# Mutating a minibinder against calmodulin

The target is calmodulin.

Target sequence: MAEQLTEEQIAEFKEAFALFDKDGDGTITTKELGTVMRSLGQNPTEAELQDMINEVDADGNGTIDFPEFLSLMARKMKEQDSEEELIEAFKVFDRDGNGLISAAELRHVMTNLGEKLTDDEVDEMIREADIDGDGHINYEEFVRMMVSK

Starting binder: GEEEIREKLKQLGIRYYERRYKEIMRKLKEYGISETLRSVYRRLFEKFKENAEGSKDEEFVEELFEFFEAVSYWFEYYVKRR

Co-folded model of the target and the binder:
């Protein structure tokens, strides 16, 4: 089930692909691949993008057709998020770069989204996430738990 | 033009995060995560969507997407820890 694309997902992929299909000829450029994938919620690294381009653009003509794009999306979505991808996402919280998330850092991110949390709400978010009970979140341990099966 | 394409891409991104939000919220409820935490996630999504839809500032919108992705992983952690 999670291994197959739904009809709704395919329709969204075609919609995003079509925005960059400049001549209506069924292709986009390899330079546009990352932008299209990110609009669909994927966050490939530069190394991943280069591997994808090398795989589908063997002739070096700089274009990708929709079947090729669909195949790349299907594979990327089947992959579990890597530890590196999750750590990068959680770094948004860690303003000091020390590997820990404090209540103040959590509150800062929420304020940037436009929401002010009460002290009780922040405390509950941390308490529910804090395995060791020390009031700080070590997100590398967070990430390790998320990537374990 | 380019502004129209940018707006369409933004709307596609918002739809992706809305779908992800709905799935995570369903699991939070299924696994008995508190109403307090579910209320926080709901309000964060509502603000994310409102602010993203209301802005033409490309950098600001990209920042909102980064922040909300991080928040979505945080709440997904509660689900996976179950």
């Amino acid at each position: 089930m999670a291994e197959q694309l739904t009809e709704e997902q395919i329709a969204e992929f075609k919609e995003a692909f079509a925005l960059f299909d400049k001549d209506g000829d069924g292709t986009i450029t390899t330079k546009e691949l990352g932008t299209v994938m990110r609009s669909l919620g994927q966050n490939p690294t530069e190394a991943e993008l280069q591997d994808m381009i090398n795989e589908v653009d063997a002739d070096g003509n700089g274009t990708i057709d929709f079947p090729e794009f669909l195949s790349l999306m299907a594979r990327k979505m089947k992959e579990q998020d890597s530890e590196e991808e999750l750590i990068e996402a959680f770094k948004v919280f860690d303003r000091d770069g020390n590997g820990l998330i404090s209540a103040a850092e959590l509150r800062h991110v929420m304020t940037n989204l436009g929401e002010k949390l009460t002290d009780d709400e922040v405390d509950e978010m941390i308490r529910e996430a804090d395995i060791d009970g020390d009031g700080h979140i070590n997100y590398e341990e967070f990430v390790r738990m998320m990537v374990s099966k | 033009g380019e502004e129209e394409i940018r707006e369409k891409l933004k709307q596609l991104g918002i739809r992706y995060y809305e779908r992800r939000y709905k799935e995570i919220m369903r699991k939070l409820k299924e696994y008995g995560i508190s109403e307090t935490l579910r209320s926080v996630y709901r309000r964060l999504f509502e603000k994310f969507k409102e602010n993203a839809e209301g802005s033409k500032d490309e950098e600001f919108v990209e920042e909102l997407f980064e922040f909300f992705e991080a928040v979505s992983y945080w709440f997904e952690y509660y689900v996976k820890r179950r």

All structures and binding effects here are model predictions, untested in the laboratory.

## 1. W74->F/Y78->L

On binder helix 3, W74 fills a hydrophobic pocket including target F93, L106, M125 and F142, while Y78 hydrogen-bonds to the target M125 backbone. The candidate ranks level with the starting design, which remains the incumbent. F74 reaches only target M125 and A129, and L78 only E128, so the lost contacts seem dispensable.

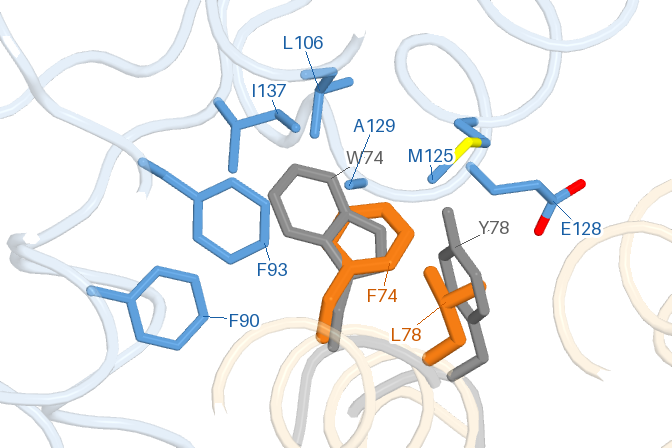
W74->F/Y78->L near target F93, M125 and E128, with old side chains gray, new ones orange and target residues blue. Throughout, dashed lines are the polar contacts of just the one model drawn; the description keeps to bonds found in a majority of the models.

## 2. F67->D/W74->L

Binder F67 lies against target V92, V109, N112 and L113, and W74 occupies its pocket. The predicted effect is positive, making this the incumbent. D67 retains target V109 and L113, L74 touches only F93, and binder Y78 gains contact with target M125. These mostly reduced contacts do not explain the gain.

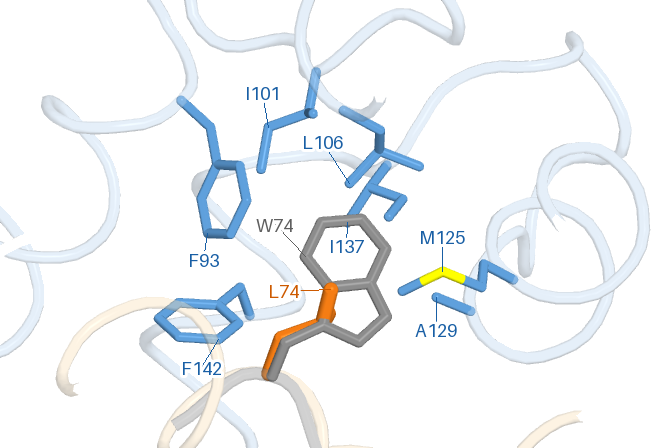
W74->L among target F93, L106, M125 and F142.

## 3. L9->I/Y16->M/L37->Y

In binder helix 1, L9 touches target L19, F20 and S39, and Y16 touches L40 and G41. Helix 2's L37 meets target E124, M125 and E128. This candidate ranks worse. Y37 adds a hydrogen bond to the target E124 backbone, but I9 loses L19 and M16 loses G41, perhaps loosening helix 1.

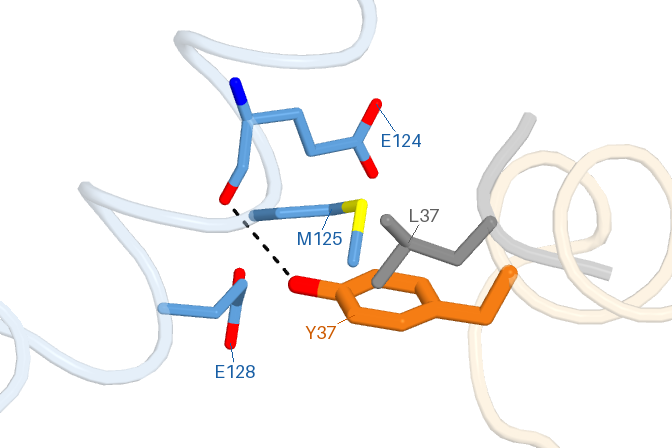
L37->Y beside target E124, M125 and E128.

## 4. L12->K/R15->Y

Binder L12 rests on target E15 and A16, and R15 forms salt bridges with target E12 and E15. The predicted effect is neutral, so the incumbent stays. Neither new residue holds a steady contact, and neighboring binder Y16 and R19 lose contacts too. Why this costs nothing is unclear.

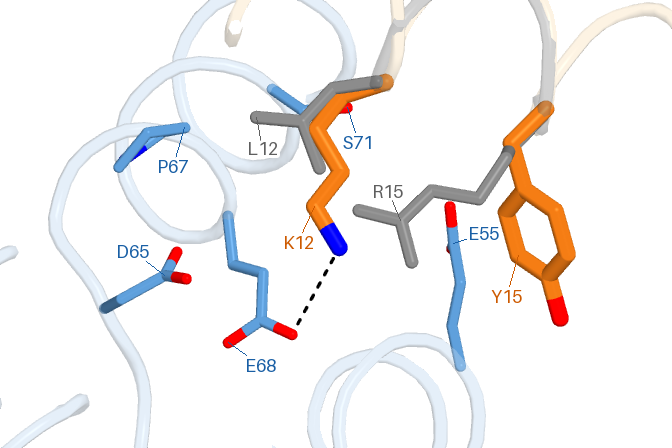
L12->K/R15->Y, with the old binder laid onto the new pose, near target E55, D65 and E68.

## 5. R15->H/Y77->M

Binder R15 pairs with target E12 and E15, while Y77 covers target A129, E141, F142, M145 and M146. The ranking holds steady and the incumbent is kept. H15 only grazes target E12, and M77 keeps just F142. Position 15 again appears to manage without its salt bridges.

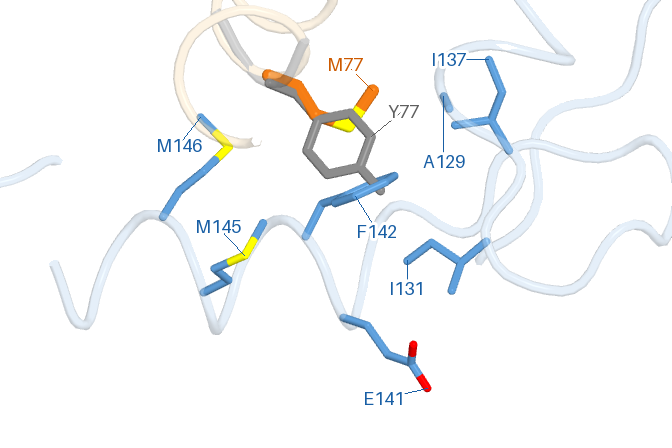
Y77->M near target F142, M145 and M146.

## 6. L12->F/L37->I/Y78->R

Binder L12 contacts target E15 and A16, L37 contacts E124, M125 and E128, and Y78 spans M125, E128 and A129. Together the mutations have a negative predicted effect. F12 touches more of the target and R78 forms a salt bridge with target E128, but I37 loses E128 and R78 loses A129. The added contacts may not compensate for a poorer fit.

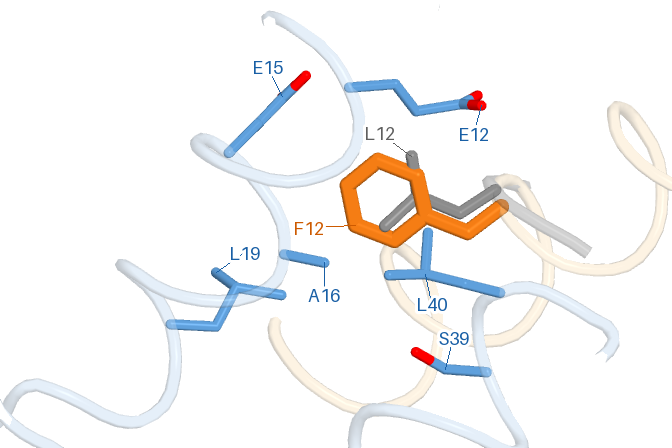
L12->F among target E12, E15, A16, L19 and L40.

## 7. F48->H/Y77->W

Binder F48 skims target L113, and Y77 sits against the patch around target F142. The pair ranks worse. W77 gains target I131 and I137 but loses E141 and M146, while H48 still skims L113. The larger ring may fit awkwardly, or the polar histidine may weaken the binder's own packing.

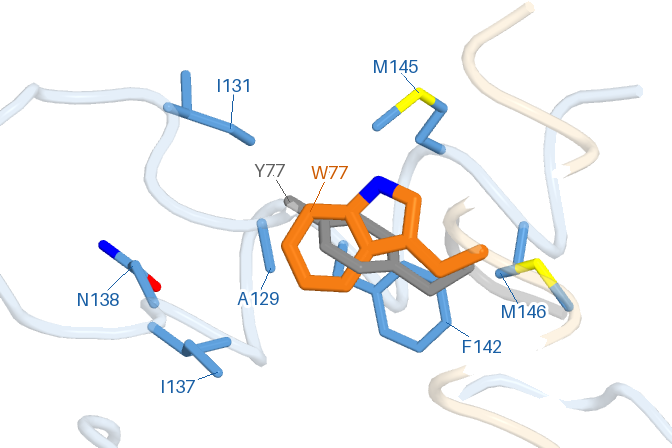
Y77->W near target I131, I137, F142 and M146.

## 8. E76->I/Y77->L

Binder E76 touches target M146 and lies near the like-charged D81, and Y77 covers the F142 patch. With no real change in rank, the incumbent stands. I76 removes the charge and keeps target M146, whereas L77 retains only A129 and F142. Reduced repulsion might offset the lost packing.

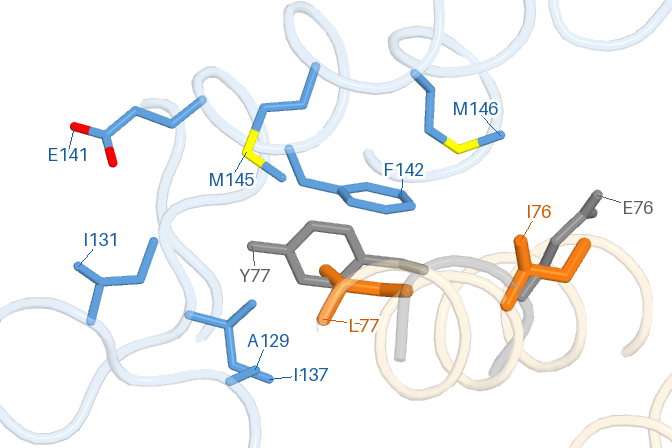
E76->I/Y77->L near target A129, F142 and M146.

## 9. R15->E/K47->P/F75->W

Binder R15 bridges to target E12 and E15, K47 lies along G114 and E115, and F75 touches M125. The predicted effect is strongly negative. No reliable complex emerges, so new contacts are unknown. Proline could disrupt helix 2, and a glutamate at position 15 could repel the target's glutamates.

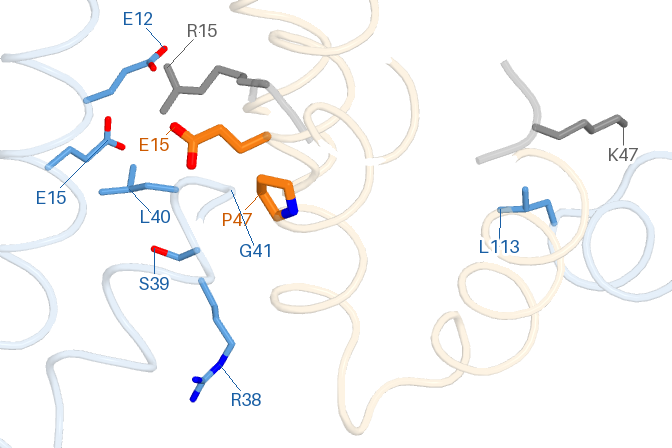
R15->E/K47->P, with the variant laid onto the earlier design's pose, near target E12, E15 and L113.

## 10. R26->E/L44->I/Y73->F

Binder R26 has no lasting target contact, and L44 meets target M110, L113 and E115. Y73 hydrogen-bonds to target D81 and touches L86, A89 and M146. The candidate ties with the incumbent and is not adopted. E26 stays uninvolved, I44 keeps leucine's partners, and F73 trades target D81 and M146 for F90. The hydroxyl seems optional here.

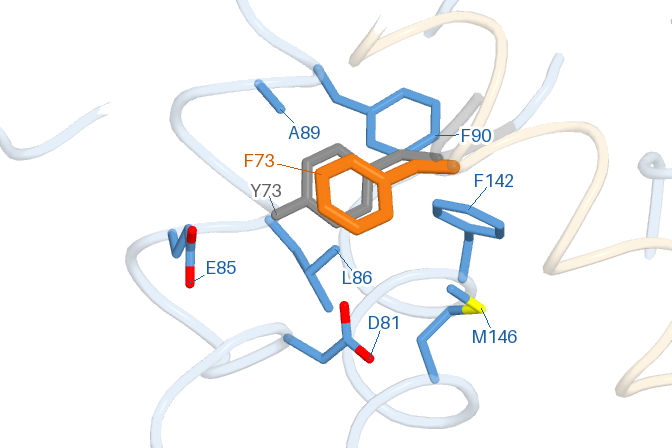
Y73->F near target D81, L86, A89 and F90.

## 11. A70->V/E76->D

Binder A70 nestles against target A89, V92 and F93, and E76 touches M146. The result ranks worse. V70 exchanges target V92 for F90, D76 scarcely reaches M146, and binder K80 loses its hydrogen bond to the target M146 backbone. Valine may crowd the site, and both new residues favor helices less.

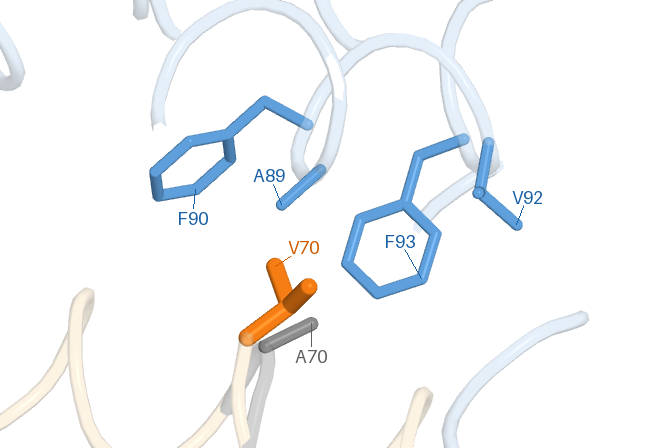
A70->V among target A89, F90, V92 and F93.

## 12. L12->V/R43->M/R81->A

Binder L12 touches target E15 and A16, and R43 forms salt bridges with E115 and E121. R81 hydrogen-bonds to the target E128 backbone and contacts A129 and M145. This combination ranks far worse. V12 loses target A16, M43 loses the salt bridges, and A81 merely brushes K149. Removing these arginines from an acidic target plausibly contributes.

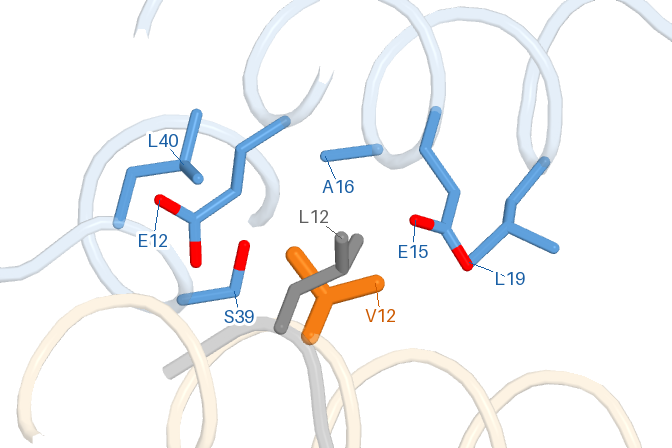
L12->V near target E15 and A16.

## 13. G13->Q/E69->R

Binder G13 makes a backbone hydrogen bond with target S39, and E69 hydrogen-bonds to N43. Here the predicted effect is positive, and the candidate becomes the incumbent. Q13 preserves the S39 bond, adds one to the target R38 backbone and lies against both residues. R69 contacts target N43 without the hydrogen bond. Glutamine may steady helix 1, and arginine may suit calmodulin's overall negative charge.

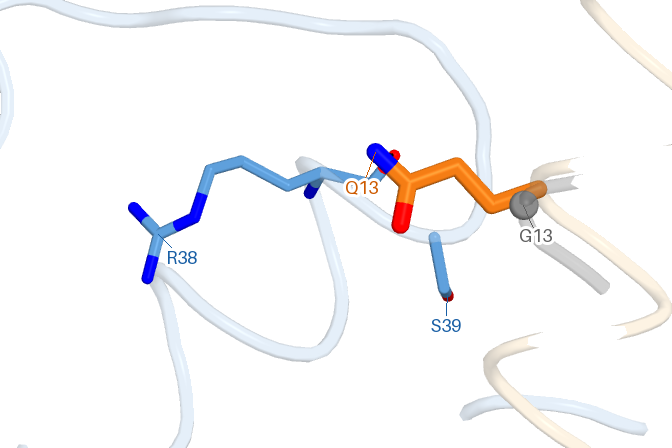
G13->Q beside target R38 and S39.

## 14. A70->N/Y73->L/R81->Y

Binder A70 contacts target A89, V92 and F93, and Y73 contacts L86, A89 and M146. R81 bonds to the target E128 backbone. The candidate ranks far worse. N70 hydrogen-bonds to the target A89 backbone but loses V92, L73 touches only L86 and F90, and Y81 only K149. A polar group in a hydrophobic site and the loss of R81 are both plausible causes.

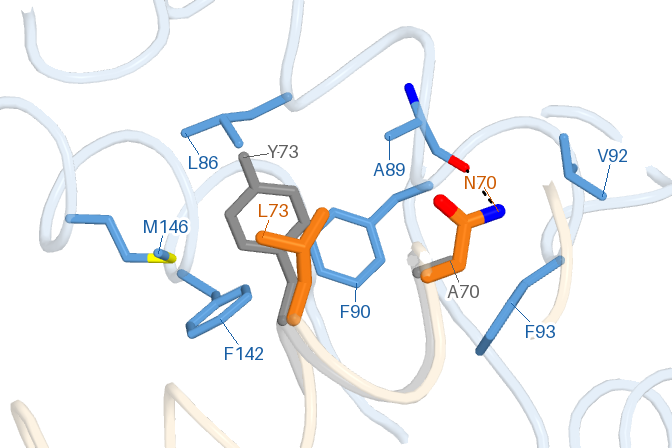
A70->N/Y73->L near target L86, A89, F90 and F93.

## 15. L44->I/S72->N/Y77->F

Binder L44 meets target M110, L113 and E115, S72 has no steady partner, and Y77 touches target A129, F142, M145 and M146. Ranking better, this candidate takes over as incumbent. I44 and N72 leave those positions' contacts unchanged, while F77 keeps tyrosine's partners and adds target I131. A fully nonpolar ring may suit this patch, though no candidate tests it alone.

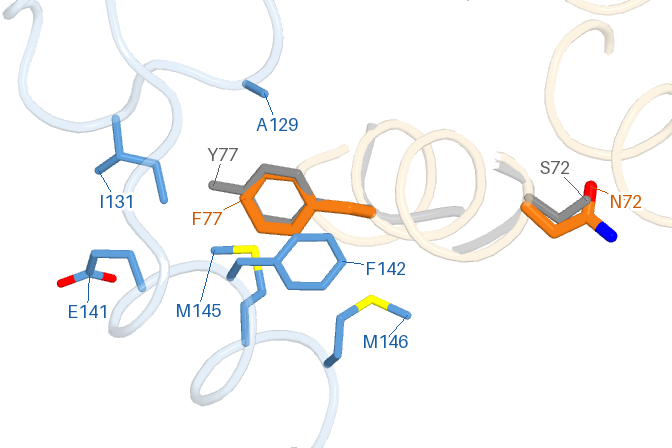
S72->N/Y77->F, with target A129, I131, F142, M145 and M146.

## 16. R19->H/Y73->W

Binder R19 forms a salt bridge with target E12, and Y73 hydrogen-bonds to D81 beside L86, A89 and M146. The predicted effect is negative. H19 hardly reaches target E12, and W73 keeps the same neighbors without the hydrogen bond. Since phenylalanine was tolerated without that bond, tryptophan's bulk or the lost salt bridge seems a likelier cause.

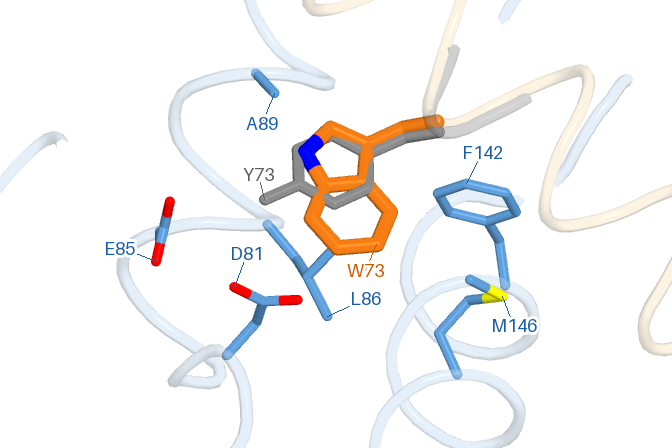
Y73->W near target D81, L86, A89 and M146.

## 17. L9->F/F68->L

Binder L9 lies against target L19, F20 and S39, while F68 grazes L113. The mutated design ranks worse. L68 still grazes target L113, and F9 gains T35 but loses L19, as isoleucine did. Leucine's shape may fit best here, although position 68 could also matter within the binder.

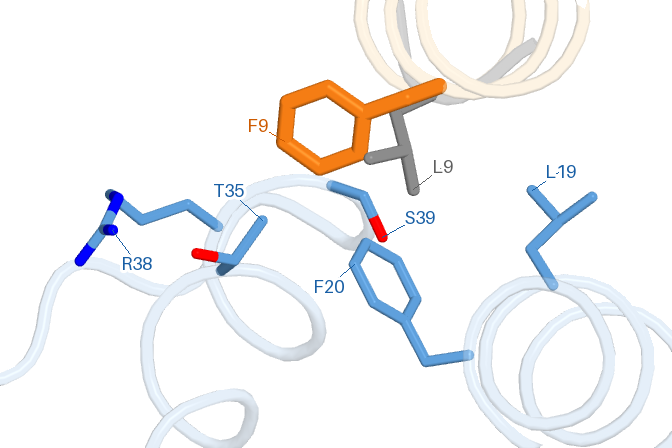
L9->F near target L19, F20, T35 and S39.

## What calmodulin wants from a binder

Candidate 15 is the best overall and ranks far better than the start. It carries G13->Q/L44->I/F67->D/E69->R/S72->N/W74->L/Y77->F.

Final binder: GEEEIREKLKQLQIRYYERRYKEIMRKLKEYGISETLRSVYRRIFEKFKENAEGSKDEEFVEELFEDFRAVNYLFEFYVKRR

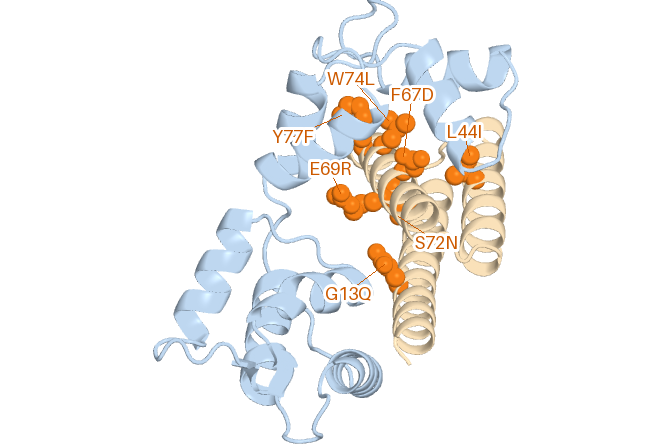
The final complex, with the target pale blue, the binder pale orange and side chains that differ from the start as orange spheres.

The predictions favor hydrophobic side chains of well-matched size, though mutations came in groups and individual preferences are inferred. On binder helix 1, L9 covers target L19 and F20, L12 meets A16, and Q13 bonds to the backbone of R38 and S39. On helix 2, L37 meets target M125, and I44 meets M110 and L113. Helix 3 suits a small A70 against target V92 and F93, tyrosine or phenylalanine at 73, and F77 against target F142, M145 and M146. Leucine suffices at binder position 74.

Around this core, the predictions favor binder arginines: R19 at target E12, R43 at E115 and E121, and R81 at the E128 backbone. Binder R15 appears more replaceable.

The predictions argue against proline within helix 2, a glutamate facing target E12 and E15, enlarging binder position 70, tryptophan at 73 or 77, and replacing R81. Extra contacts alone do not ensure better predicted binding.